Scientist: The target is a diacetyl reductase from Bacilli, an enzyme that forms (S)-acetoin. Its sequence is: MTSEDDWHNVIETVLAKWNKIDVLVNNAGMTYNKPLESLTLDDYMKIVNINQVSVFLGIKSVAKVMKEQQSGAIINISSIDGLVGGAIGYTDTKFAVRGMTKAAAHELSPYNIRVNSVHPGVINTPMIQQKDVKEAVDEFAKQIPMRRIAEVEEVSNMVCFLASDEASYSTGSEFVIDGGITAI

The binder is a nanobody, numbered sequentially rather than by an antibody scheme. It starts as: QVQLQESGGGLVQAGGSLRLSCAVSGSTHSILSLGWYRQAPGKQREFVASIIRQGRTNYRDSVKGRFTISRDNAKNTVYLQMNSLKPEDTAVYYCNALVPLNAARQIFASYWGQGTQVTVSS

The predicted pose of the binder on its target:
Amino acid sequence: MTSEDDWHNVIETVLAKWNKIDVLVNNAGMTYNKPLESLTLDDYMKIVNINQVSVFLGIKSVAKVMKEQQSGAIINISSIDGLVGGAIGYTDTKFAVRGMTKAAAHELSPYNIRVNSVHPGVINTPMIQQKDVKEAVDEFAKQIPMRRIAEVEEVSNMVCFLASDEASYSTGSEFVIDGGITAI
Amino acid sequence: QVQLQESGGGLVQAGGSLRLSCAVSGSTHSILSLGWYRQAPGKQREFVASIIRQGRTNYRDSVKGRFTISRDNAKNTVYLQMNSLKPEDTAVYYCNALVPLNAARQIFASYWGQGTQVTVSS
Repeated sequence: MTSEDDWHNVIETVLAKWNKIDVLVNNAGMTYNKPLESLTLDDYMKIVNINQVSVFLGIKSVAKVMKEQQSGAIINISSIDGLVGGAIGYTDTKFAVRGMTKAAAHELSPYNIRVNSVHPGVINTPMIQQKDVKEAVDEFAKQIPMRRIAEVEEVSNMVCFLASDEASYSTGSEFVIDGGITAI
Repeated sequence: QVQLQESGGGLVQAGGSLRLSCAVSGSTHSILSLGWYRQAPGKQREFVASIIRQGRTNYRDSVKGRFTISRDNAKNTVYLQMNSLKPEDTAVYYCNALVPLNAARQIFASYWGQGTQVTVSS
């Protein structure tokens, strides 16, 4: 969500029903497949708003409630392109999400609020299984150190772990789920 | 979008060499993987070689040690150096690009060139 008013409405709705907010997962993302020469300022600003401003607004919207609670977990979904180079717009905003994670962890840790980022690689989804794409993805997967792409559950399991008390000493950190592709 | 155009095919005697080129244009910086595939008449298309953005290469077992994939980012070109050619290597060779259209949503596209004929005579 990129509207402050929409965030306020969501927060009020959650508090009216449950009177607390334990977890925020920021999972917005988009990109354009355009070379630098064709990427307009308007295109770039749409990417910034969706990938970066939305994460800022999410953190801001829950921070007051989580500070009053003296508890909370915030998980920001970045990408392996938040660690290594990819397309302009996507890469820089996913790097910014990583940086925002560290800044928020630093400020919010005294209130027992943890903030971490998750950096997925290629994930096996229904969209990736189309015949003309799957062949090339399967060949690419053989070049991942683990020799396969991740399953959706492997990402959601990490998010659940980071949201839980089992991750009580993890904050400000990057959690990479890429089968080792960024280690090479 | 990405456009691919192959060149460098031809007729060569067994034991000879050819170098295929694939000129790549469009959104080339976002390409996840570039590869070569081949198709002989009446057979299914098969993988030959690939190179990923990180520089790692992979080869079909039957061409390992004889074929080398490489790329020149300044020229936006991927090459397939084919040595010690055998009649079994006769096929139309296709260049392929795997491109993330929206990596956040795991949406990818596969782009193909028109192919170049390689014929290896005994």

Where does it sit?

Colleague: Across several target loops and the helical stretch from Asp132 to Gln143. All structures and binding outcomes here are computer predictions, not measurements.

Scientist: The first step is Ile52 to Arg, in CDR2. Would that be expected to raise or lower binding?

Colleague: Lower it sharply, the prediction says. Ile52 rests against target Phe140 and Gln143, and with Arg the binder cannot be placed reliably. A long, charged side chain probably suits that aromatic surface poorly.

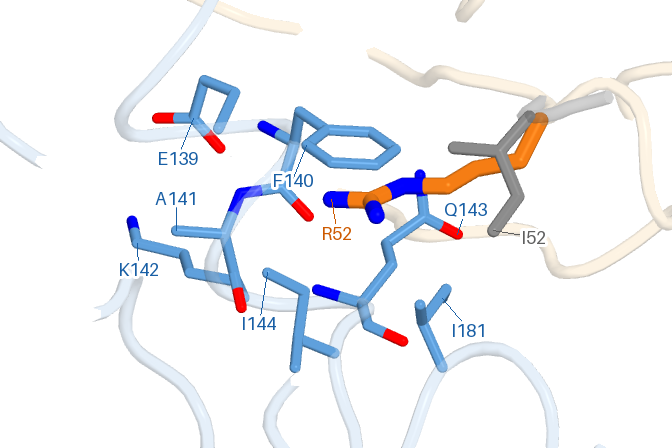
Ile52 to Arg, overlaid on the earlier pose near target Phe140 and Gln143, with the old side chain gray, the new one orange and target residues blue. Only one of the repeated predictions is pictured each time, with dashes for its possible hydrogen bonds; the description keeps to bonds found in a majority of the models.

Scientist: With Arg53 to Ser, Pro100 to Leu and Asn102 to Asp, is it predicted to bind more tightly?

Colleague: Less tightly, as modelled. Ser53 loses the salt bridge to target Asp81, while CDR3's Leu100 and Asp102 make little or no contact. Binder Gln54 and Thr57 lose contacts too. The missing charge pair may matter, but no edit is isolated.

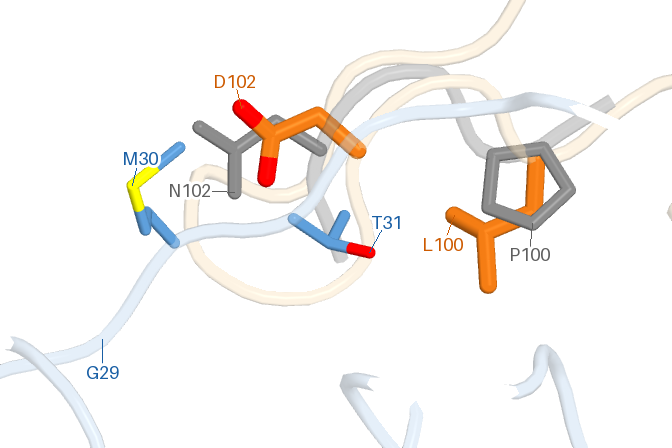
Asn102 to Asp and Pro100 to Leu, with target Gly29, Met30 and Thr31.

Scientist: Ser30 to Lys, in CDR1: up, down or flat?

Colleague: Predicted binding goes down. Lys reaches the backbone of target Tyr32 and lies against Ala87, but gives up serine's hydrogen bond to target Asn33. Its charge also finds no acidic partner, which may contribute.

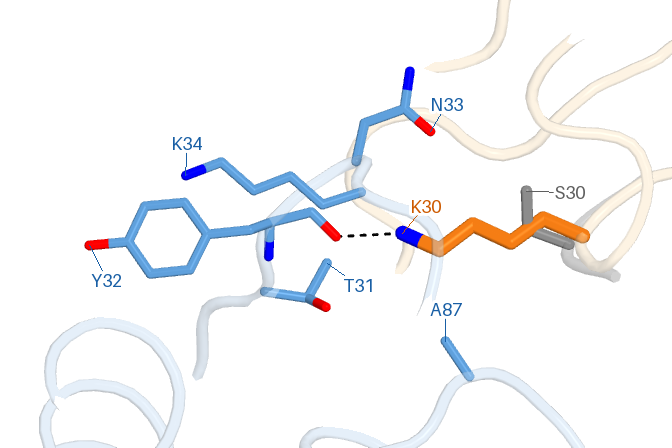
Ser30 to Lys, with target Tyr32, Asn33 and Ala87.

Scientist: Is Ser50 to Leu, in CDR2, better, worse or the same?

Colleague: Worse, by prediction. The serine hydroxyl bonds to target Gln143. Leucine cannot, and sits against charged target Glu139 instead, probably a poor exchange. Binder His29 also loses a hydrogen bond.

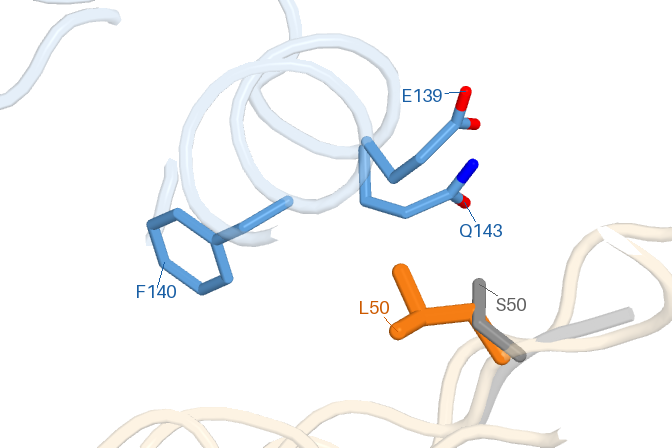
Ser50 to Leu, with target Glu139, Phe140 and Gln143.

Scientist: What does Asn96 to Val, at the base of CDR3, do to complex formation?

Colleague: It is predicted to be strongly disfavoured. Asn96 only grazes target Ala136, so direct contact doesn't explain it. Contacts shift along CDR3, with binder Arg105 gaining a salt bridge and Gln106 losing a hydrogen bond, so Asn96 may help shape the loop.

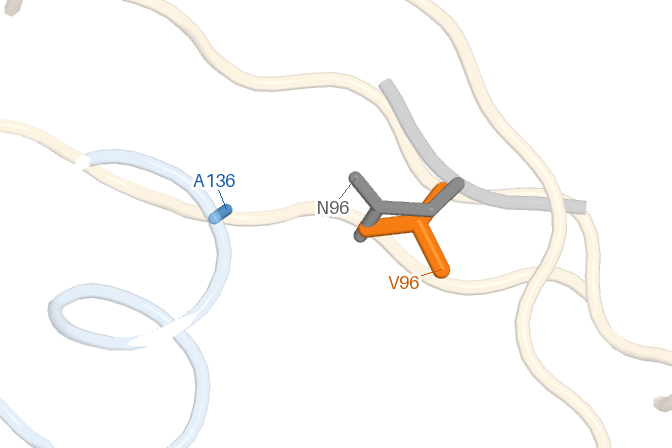
Asn96 to Val, with target Ala136.

Scientist: Would Ser33 to Met, in CDR1, be expected to raise or lower binding?

Colleague: Raise it, according to the prediction. Serine hardly reaches target Phe140, whereas methionine lies against the helix at Ala136, Glu139 and Phe140. Its flexible, nonpolar chain seems to fill a gap. This becomes the best design so far.

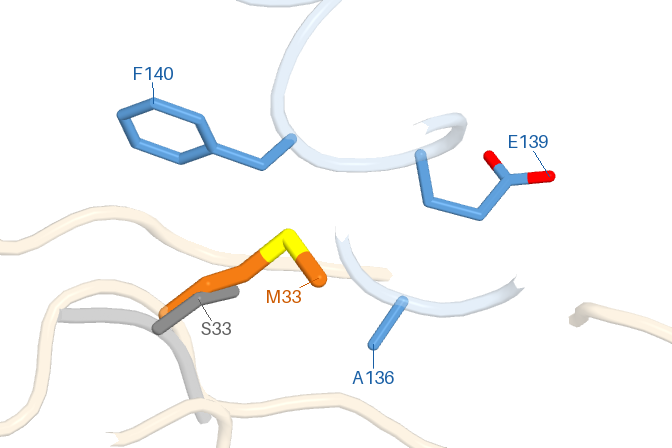
Ser33 to Met, with target Ala136, Glu139 and Phe140.

Scientist: On that design, do His29 to Phe, Gln54 to Tyr and Asn102 to Asp tighten predicted binding?

Colleague: Yes, in the model, and all three carry forward. Tyr54 in CDR2 keeps the contact with target Ile181 and adds Phe140, nonpolar partners suited to a ring. Phe29 loses histidine's contacts with target Lys34 and Ala87, and Asp102 stays peripheral. Tyrosine is a plausible contributor, but the credit cannot be separated.

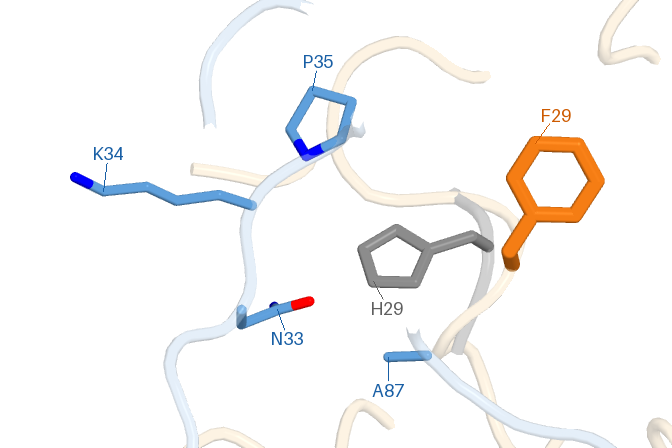
His29 to Phe, with target Asn33, Lys34, Pro35 and Ala87.

Scientist: Next, Ser30 to Leu: up, down or flat?

Colleague: Up, by prediction, making this the best design so far. Leu30 lies against target Gly86 and Ala87 and hydrogen-bonds to target Asn33 through its backbone. Binder Thr28 and Phe29 gain bonds to that asparagine too. Unlike lysine earlier, leucine seems to settle CDR1 so that other groups replace serine's bond.

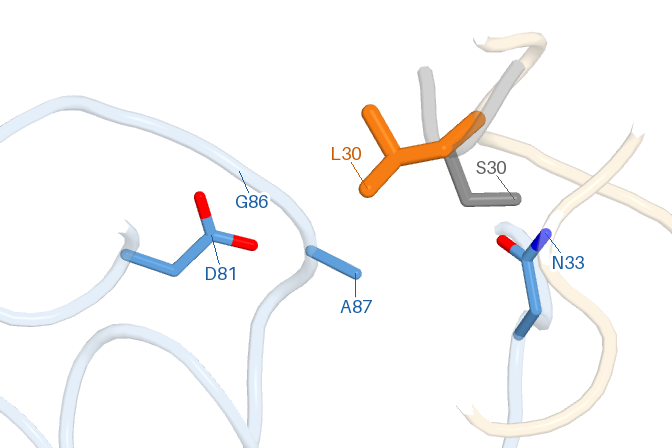
Ser30 to Leu, with target Asn33, Gly86 and Ala87.

Scientist: Is Phe108 to Gly, in CDR3, better, worse or the same?

Colleague: Far worse, as computed. The ring nestles against target Val122 and Ile128, while glycine merely brushes Val133. Removing it probably empties a hydrophobic patch and loosens the loop. CDR1 also loses bonds to target Asn33.

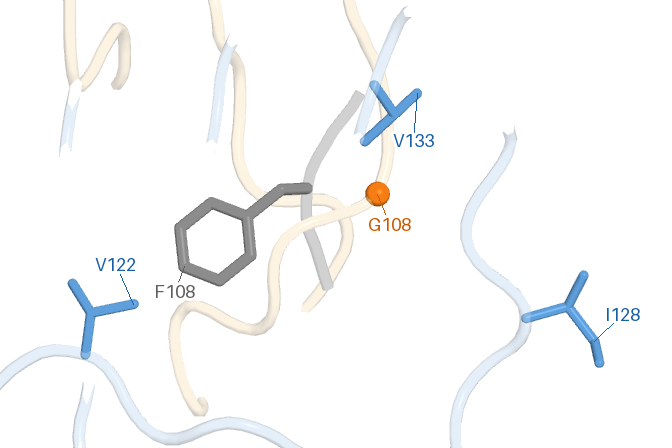
Phe108 to Gly, with target Val122, Ile128 and Val133.

Scientist: How do Leu101 to Gln, Asp102 to Glu and Ser110 to Thr affect complex formation?

Colleague: The prediction strongly disfavours it. Asp102 by now touches target Met30 and bonds to the backbone of Thr31; the longer glutamate only skims both. Gln101 stays marginal, and Thr110 gains contact with target Val133. CDR1 also sheds several bonds to target Asn33, though which edit is responsible is unclear.

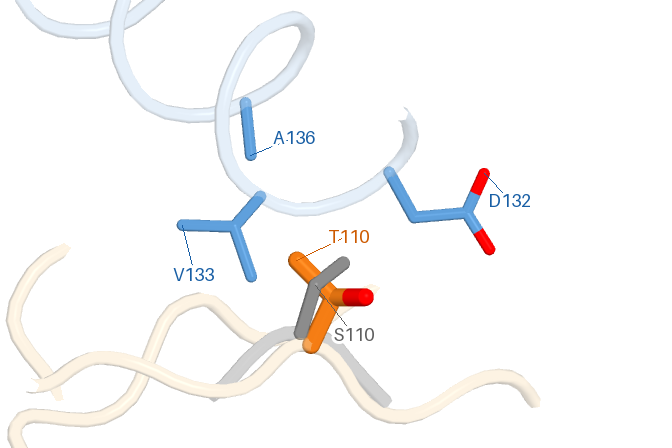
Ser110 to Thr, with target Asp132, Val133 and Ala136.

Scientist: Would Leu32 to Ala, Ala103 to His and Ala104 to Val be expected to raise or lower binding?

Colleague: They are predicted to lower it. The shorter Ala32 in CDR1 nearly loses target Phe140. In CDR3, His103 and Val104 keep the alanines' partners, including target Tyr90, without adding any, and binder Asp102 loses its hold. Lost packing or crowding could each contribute.

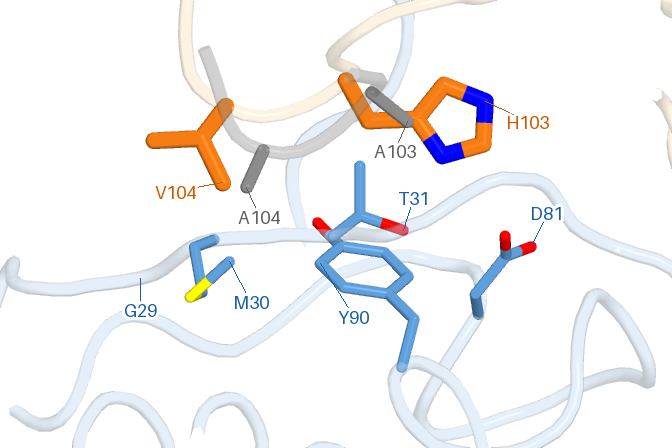
Ala104 to Val and Ala103 to His, with target Gly29, Met30 and Tyr90.

Scientist: Are Ser27 to Val, Phe29 to Tyr and Gln106 to Ile expected to give tighter binding?

Colleague: No, much weaker predicted binding. Gln106 bonds to the backbone of target Gly121 and Ile123. Isoleucine lacks the amide for that and contacts only target Thr125. Val27 leans on target Asn33, but Tyr29 shifts toward target Gly86, and CDR1's bonds to Asn33 disappear. Losses in either loop could explain the drop.

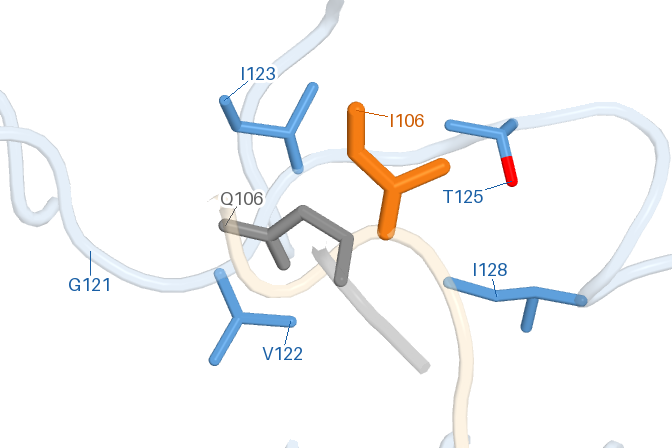
Gln106 to Ile, with target Gly121, Ile123 and Thr125.

Scientist: Leu101 to Trp, in CDR3: up, down or flat?

Colleague: Down, in the model. Leucine scarcely meets target Asn33, while tryptophan presses against it. Binder Leu30 gains contacts, but Thr28 and Phe29 lose hydrogen bonds to that asparagine. The bulky ring seems to displace useful polar interactions.

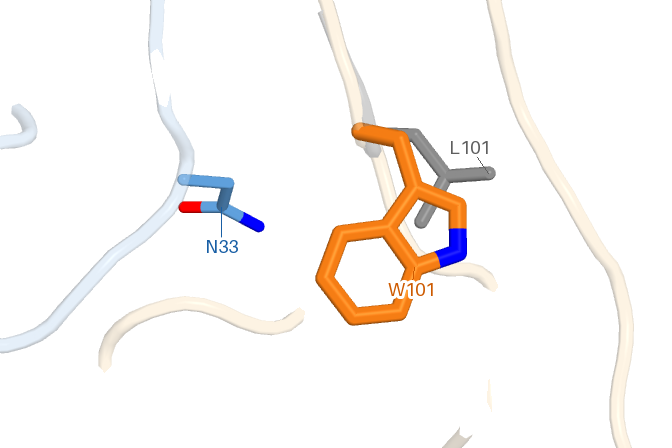
Leu101 to Trp, with target Asn33.

Scientist: Are Leu30 to Phe, Arg53 to Gln and Arg56 to Gln together better, worse or the same?

Colleague: Predicted to be worse. Phe30 keeps its backbone bond but loses contact with target Gly86 and Ala87. Neutral Gln53 gives up the salt bridge to target Asp81 and a bond to Gly85, and Gln56 hardly reaches target Gln143. Any of these could contribute.

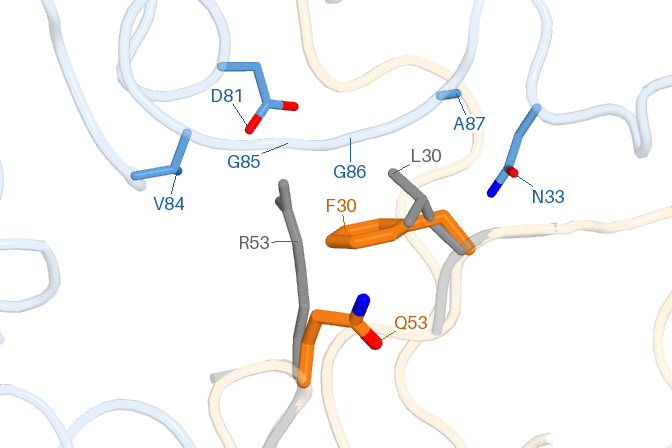
Leu30 to Phe and Arg53 to Gln, with target Asp81, Gly85, Gly86 and Ala87.

Scientist: What does Arg56 to Asn, in CDR2, do to complex formation?

Colleague: It is predicted to leave it about the same. Arginine bonds to the backbone of target Gln143 and touches Ile184; asparagine simply rests against Gln143. Those arginine contacts appear dispensable, but nothing is gained, so Arg56 stays.

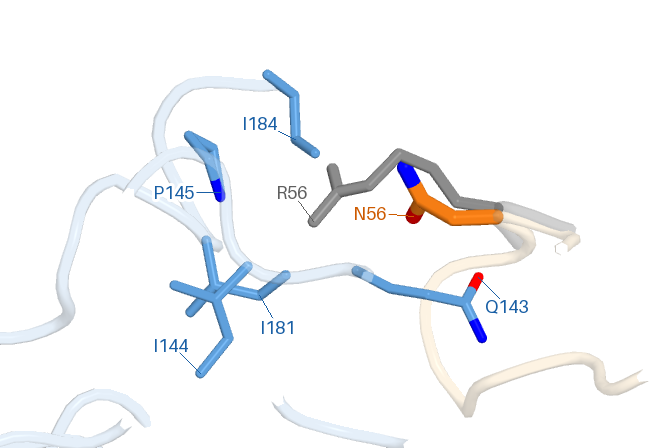
Arg56 to Asn, with target Gln143 and Ile184.

Scientist: Which design is best overall?

Colleague: The one carrying His29 to Phe, Ser30 to Leu, Ser33 to Met, Gln54 to Tyr and Asn102 to Asp. It is predicted to bind far better than the start, with a confidently modelled interface. Its sequence is: QVQLQESGGGLVQAGGSLRLSCAVSGSTFLILMLGWYRQAPGKQREFVASIIRYGRTNYRDSVKGRFTISRDNAKNTVYLQMNSLKPEDTAVYYCNALVPLDAARQIFASYWGQGTQVTVSS

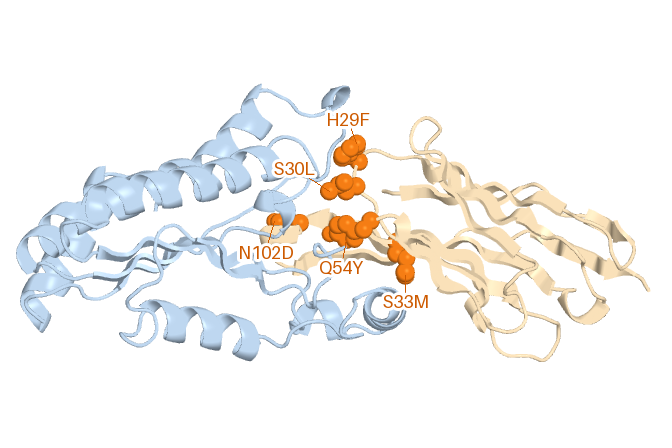
The whole final complex, with the target pale blue, the binder pale orange and side chains that differ from the start as orange spheres.

Scientist: So what does this target want from a binder?

Colleague: The predictions favour nonpolar side chains on its helix around Phe140, notably binder Met33 and Ile52, with Leu32 alongside. They also favour binder Phe108 against target Val122 and Ile128, and binder Leu30 against target Gly86 and Ala87.

Among polar features, they favour CDR1's hydrogen bonds to target Asn33, binder Ser50 bonding to target Gln143, and binder Asn96 despite its slight contact. Binder Arg53 pairing with target Asp81, and binder Gln106 bonding to the target backbone, look worth keeping, though neither is changed alone. Binder position 56 tolerates Asn.

In the binder, the predictions argue against Arg at 52, Lys at 30, Leu at 50, Val at 96, stripping the ring from 108, and a bulky Trp at 101. Added packing seems to pay when the surrounding hydrogen bonds survive or are replaced.